Changes to a minibinder against MoaD

The target was the molybdopterin synthase subunit MoaD from Gammaproteobacteria.

Target sequence: MKILFFARLKEQLGKEWVEIPDEDCPADVGALRQKLQLVVNAELAESLEDPNVFCAVNQKVVGEKHRLASSDEVAFFPPMTGG

Starting binder sequence: DSLIERKKREVKKLIKALRKELIIVIKEAKRIVGGRGEKREIVDDIDNNMKQLYMLVNQLDLRGLRMLAKIFTNMLKQLPEAMEEVLNGQ

Predicted complex (target, then binder):
Amino acid sequence: MKILFFARLKEQLGKEWVEIPDEDCPADVGALRQKLQLVVNAELAESLEDPNVFCAVNQKVVGEKHRLASSDEVAFFPPMTGG
Amino acid sequence: DSLIERKKREVKKLIKALRKELIIVIKEAKRIVGGRGEKREIVDDIDNNMKQLYMLVNQLDLRGLRMLAKIFTNMLKQLPEAMEEVLNGQ
Repeated sequence: MKILFFARLKEQLGKEWVEIPDEDCPADVGALRQKLQLVVNAELAESLEDPNVFCAVNQKVVGEKHRLASSDEVAFFPPMTGG
Repeated sequence: DSLIERKKREVKKLIKALRKELIIVIKEAKRIVGGRGEKREIVDDIDNNMKQLYMLVNQLDLRGLRMLAKIFTNMLKQLPEAMEEVLNGQ
């Protein structure tokens, strides 16, 4: 499972994506967000705590409870609004 | 006129189309449910979001612009269906 990061988040990661083994695919986006905070650097982990950092799965903006499959394409974008 | 600049313009056009459809959907929802707040507040909220989206578009590489274009295209296609499901899912 590849997780893409864009704009400021991509710069913080230093590369285009993080890979999670298919057997470790989290149950939903919320679980993925928590797992990523443990495996990325501290700067990106702090950014991912912001609920306004939005997630798209298979080109559809989704919420924290959206279920994931290992074949899904997941992307994170920086907040559109500050508050 | 670079490829990335053309794609930025394409995505900005999608944002404008999305704004137009969102205002229509919100107006219809308020007519049916009896909404709170004034039309001006909703338009101001949408316009603030569009400013943020324009800033994001200017920061994206070509891959990010292609992803956003697909996301917004899907949202435009799904907006009428989402409204119907809300009305029918009561």

All structures and binding outcomes were computed, and none was measured.

The first candidate changed the starting binder, the initial reference, by N49D, L53F, D61S and K70R. N49 had no steady contact, L53 grazed the target's M80, D61 formed a salt bridge with its K10, and K70 lay against its Q59. Relative to the reference, the changes weakened the predicted association. No reliable pose emerged. Serine could not keep the salt bridge, which may have contributed.

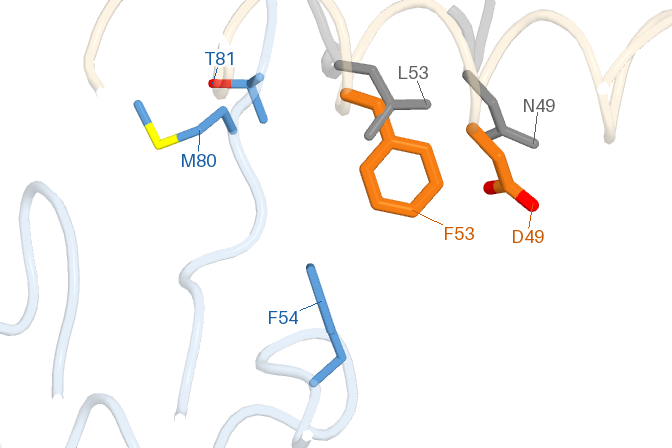
L53F and N49D near target F54, M80 and T81, with old side chains gray, new ones orange and target residues blue. These views use one predicted model apiece and draw its polar contacts as dashes; the text follows the consensus of the predictions, so the two can differ.

The second candidate combined Q52E, L53F, D61L and M67F. Q52 had rested on the target's M80 and T81, and M67 on its F6 and F77. Predicted binding was impaired, and the pose was uncertain. The salt bridge was again forfeited, and a rigid phenylalanine may have fitted the aromatic patch less readily than methionine.

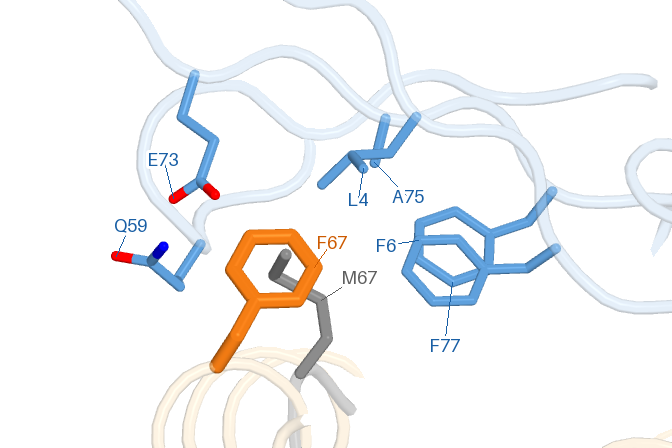
M67F near target L4, F6, A75 and F77.

Next came N49T, L53W, L60A and R63K. L60 and R63 both leaned on the target's F6, and R63 also paired with its E16. Computed binding went down, with no dependable pose. Alanine offered less nonpolar surface and tryptophan needed more room, but their effects could not be separated.

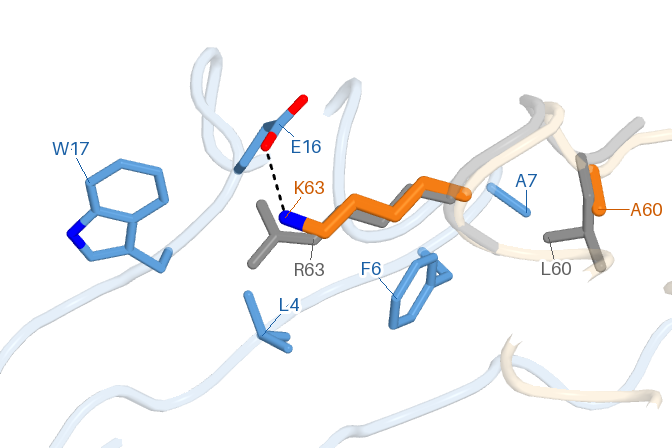
R63K and L60A near target F6, A7 and E16.

The fourth candidate joined R63K to G64L, K70Y and Q78Y. G64 had only skimmed the target's F6 and F77, and Q78 its K60. The set weakened the modelled association and left the pose unresolved. Leucine may have crowded a space that glycine had kept open.

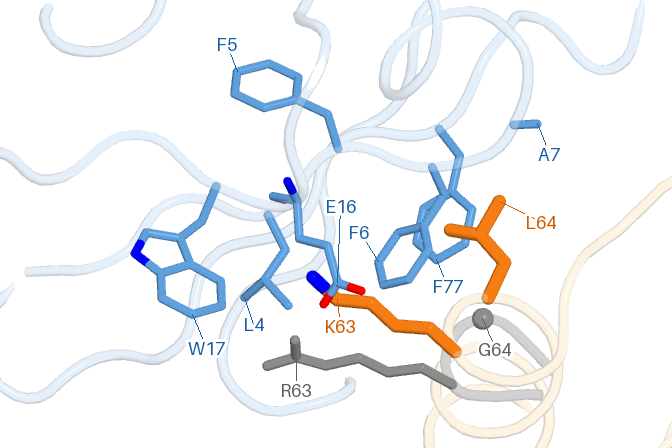
R63K and G64L laid onto the earlier design's pose, near target F6, E16 and F77.

R63I and I71G were then paired. I71, in the binder's third helix, had nestled against the target's A56, Q59 and F77. The candidate was predicted to bind less well and could not be placed reliably. Glycine removed a nonpolar side chain and tends to destabilize helices, either of which could have mattered.

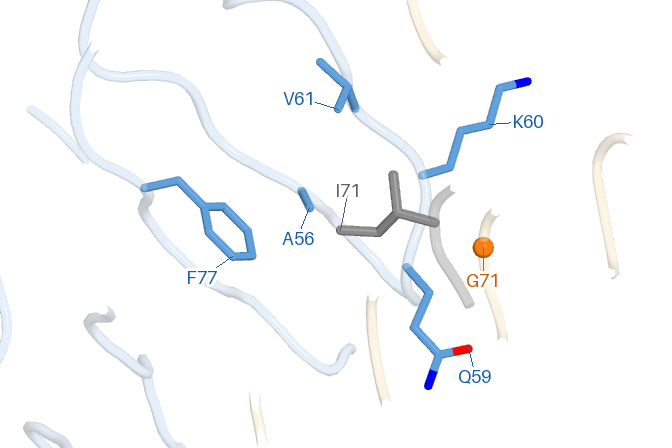
I71G near target A56, Q59 and F77.

The sixth candidate carried L56F, Q59I, R63D and I71K. L56, in the second helix, had packed against the target's F54, F77 and P78, while the binder's Q59 brushed target A7. Predicted binding fell, and no trustworthy pose was found. Lysine on a largely nonpolar patch and aspartate near target E16 were both plausible liabilities.

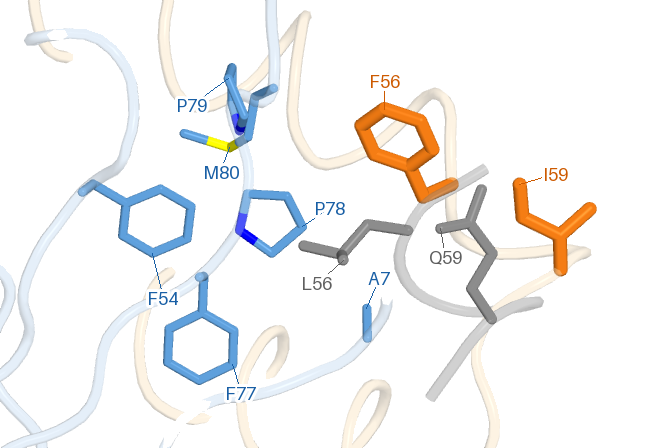
L56F and Q59I laid onto the earlier design's pose, near target A7, F54, F77 and P78.

I71L came with N74A, at an asparagine that had hydrogen-bonded to the backbone of target Q59. Relative to the reference, the pair weakened the computed association, again without a settled pose. Alanine's side chain could not make that bond, and leucine's different branching may have disturbed the packing.

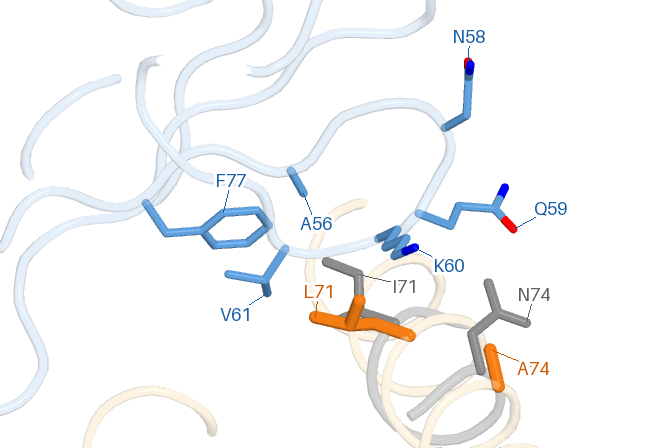
I71L and N74A near target A56, Q59 and F77.

The eighth candidate introduced L14E, at a first-helix position with no steady target contact, and Q78E, at the residue that skimmed target K60. Predicted binding was greatly improved, and this became the reference. E14 remained off the interface, and E78 still made only slight contact with K60. Elsewhere, Q52 moved from target M80 to F54, L53 gained target F77 as L68 lost it, and M67 reached target Q59. Attraction between E78 and the lysine may have helped, but the contacts did not explain so large a gain or assign it to either change.

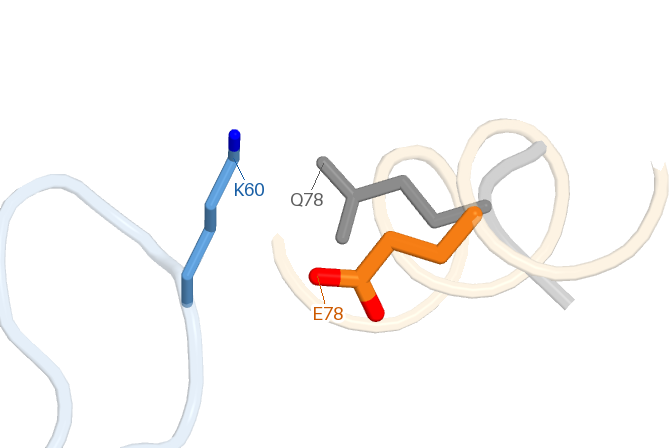
Q78E beside target K60.

L60E and D61P altered the loop between the binder's second and third helices. L60 now rested on target F77, and D61 paired with target K10 while lying near the like-charged E16. Computed binding dropped sharply, and no reliable pose remained. The candidate had given up both a nonpolar side chain and a salt bridge, and proline may also have strained the loop.

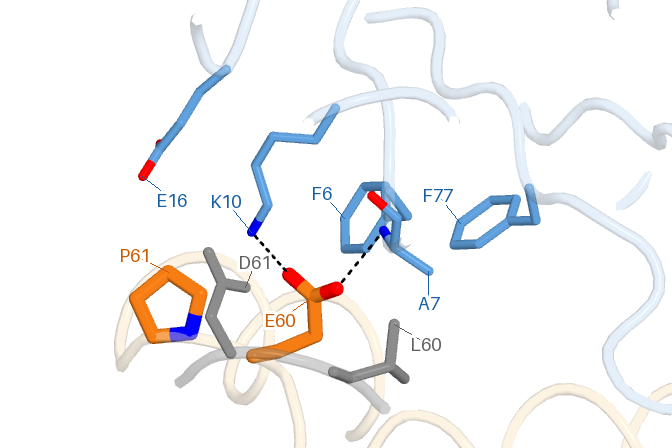
L60E and D61P near target F6, K10, E16 and F77.

The tenth candidate made N49Y and M67Y. N49 had lightly touched the target's F54 and V61, and M67 had lain on its F6, Q59 and F77. The changes weakened the predicted association. Y49 packed against F54 and V61, while Y67 added target L4 and A75 and a hydrogen bond to the backbone of target Q59. However, L53 lost target F54 and R63 lost target F6, suggesting that the larger rings had displaced useful packing.

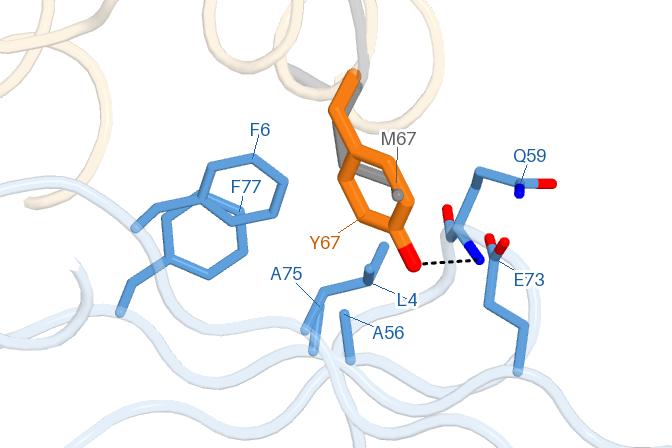
M67Y near target L4, F6, Q59, A75 and F77.

Q59W, D61E, G64F and M67R followed. The binder's Q59 now lay on target M80, D61 paired with target K10, G64 grazed target F6, and M67 covered the aromatic patch. Modelled binding was severely impaired, with no credible pose. Bulk at position 64 and a charge at 67 were likely problems, though neither was isolated.

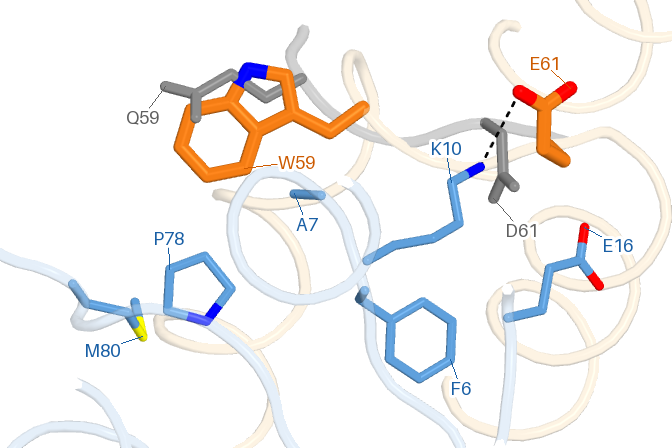
Q59W and D61E near target K10, E16 and M80.

The twelfth candidate paired Q59E, at the binder residue on target M80, with T73K, which replaced a threonine lacking steady contact. Predicted binding stayed about the same, and the reference was kept. E59 still rested on M80, presumably because glutamate and glutamine have similar shapes, and K73 stayed clear of the target.

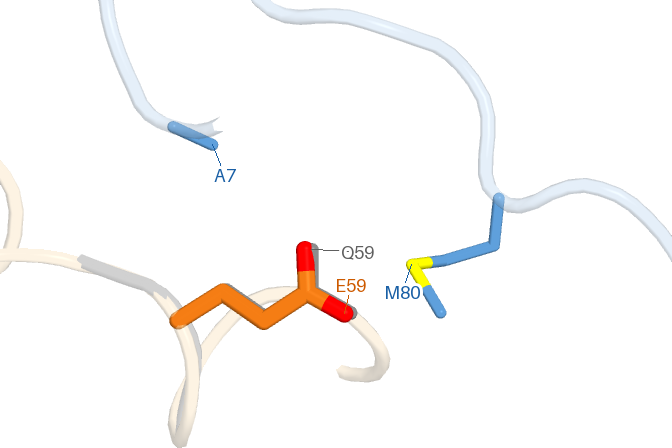
Q59E near target A7 and M80.

Q59E then returned with I24V, R63N and P80G. Binder residues I24 and P80 had no steady contact, whereas R63 packed against target F6 and paired with target E16. The set strengthened the predicted association and became the reference. V24 and G80 remained off the interface, E59 kept target M80, and N63 only brushed F6 and E16, so that salt bridge was evidently dispensable. L60 gained target A7 and N74 packed against target Q59, which M67 released. A shorter residue at 63 may have let the loop settle, or removing proline may have eased the third helix.

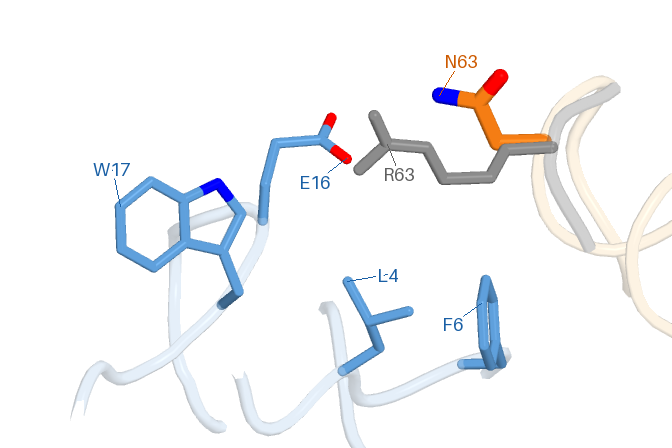
R63N near target F6 and E16.

The fourteenth candidate combined G64I and E78Y. G64 lay just within reach of the target's F6 and F77, and E78 now packed against its K60 and formed a salt bridge with it. Computed binding fell steeply, and the pose became uncertain. Tyrosine could not keep the ion pair, and isoleucine probably crowded the aromatic rings.

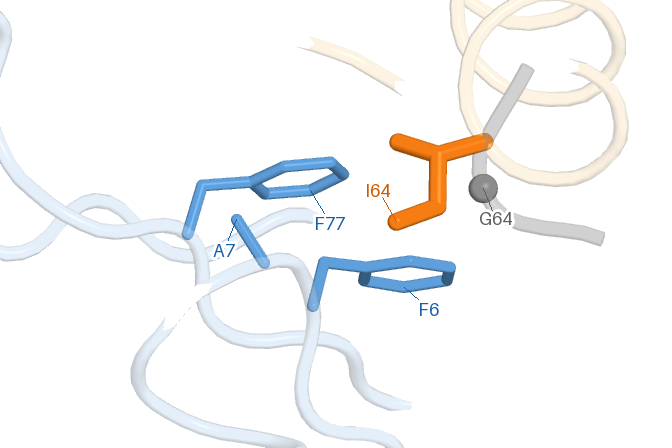
G64I near target F6, A7 and F77.

L60I was tried with M67Y. L60 had touched the target's A7 and F77, and M67 its F6 and F77. Relative to the reference, the pair weakened the modelled association. Y67 made the same extra contacts and hydrogen bond as before, but I60 kept only F77, and N74 no longer packed against target Q59. Both tyrosine candidates thus suggested that a wider reach at 67 came at the expense of other packing.

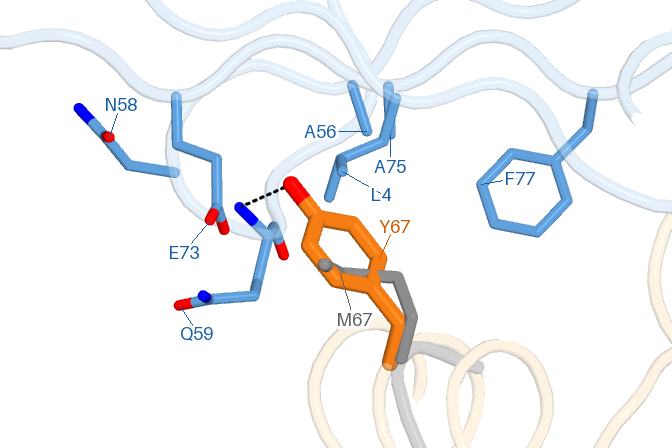
M67Y near target L4, Q59, A75 and F77.

The sixteenth candidate made N49E and E78V, replacing residues that rested on target F54 and paired with target K60, respectively. Predicted binding was impaired. E49 shifted to target V61, V78 had no steady contact, and L60 lost target A7. Loss of the salt bridge was a likely contributor, consistent with the result for E78Y.

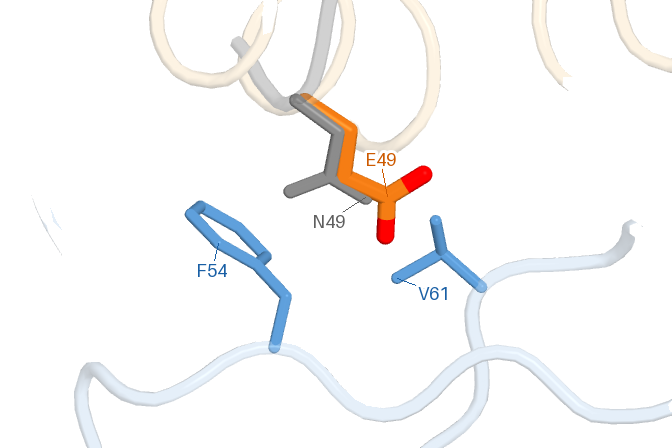
N49E near target F54 and V61.

V24I and G80T changed binder positions that had no steady target contact. Computed binding stayed essentially put, and the reference was retained. Neither new residue engaged the target. This suggested that the earlier gain had not depended on valine at 24 or on glycine specifically at 80.

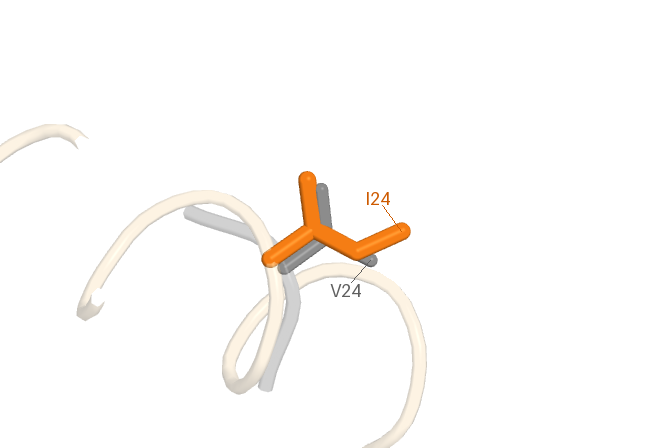
V24I, with no target residue close enough to be drawn.

The best design was the thirteenth candidate, which carried L14E, I24V, Q59E, R63N, Q78E and P80G. Its interface was confidently modelled, and its predicted binding was far better than that of the starting binder.

Final binder sequence: DSLIERKKREVKKEIKALRKELIVVIKEAKRIVGGRGEKREIVDDIDNNMKQLYMLVNELDLNGLRMLAKIFTNMLKELGEAMEEVLNGQ

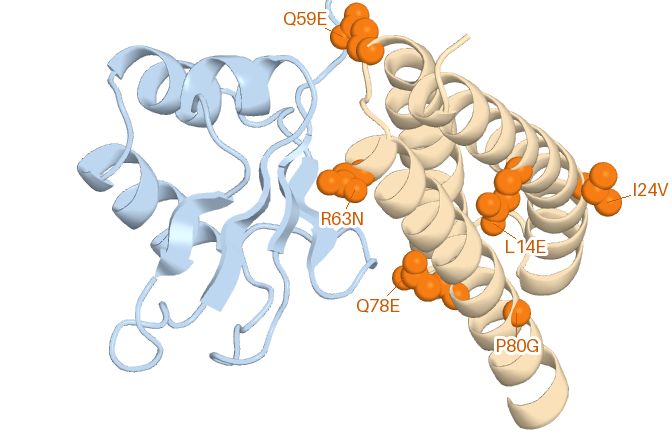
The final complex, with the target pale blue, the binder pale orange and side chains that differ from the start as orange spheres.

The predictions favored medium-sized nonpolar side chains over the target's hydrophobic surface. Binder L53, L56, L60, M67 and I71 surrounded target F77 and extended to its F54, P78, A7, F6 and A56. Binder N49 and Q52 also covered target F54, while M55, L56 and E59 met target M80. Around this patch, the favored partners were acidic D61 and E78 for target K10 and K60, with N74 hydrogen-bonding to the backbone of target Q59 and K70 lying against that residue. Position 63 did not need a positive charge.

Although changes were always tested in groups, the predictions argued against bulk at binder position 64, aromatic replacements at 53 and 67, charges at 60, 67 or 71, and removal of the acids at 61 and 78. They favored preserving the close fit of existing side chains over enlarging them to reach more of the target.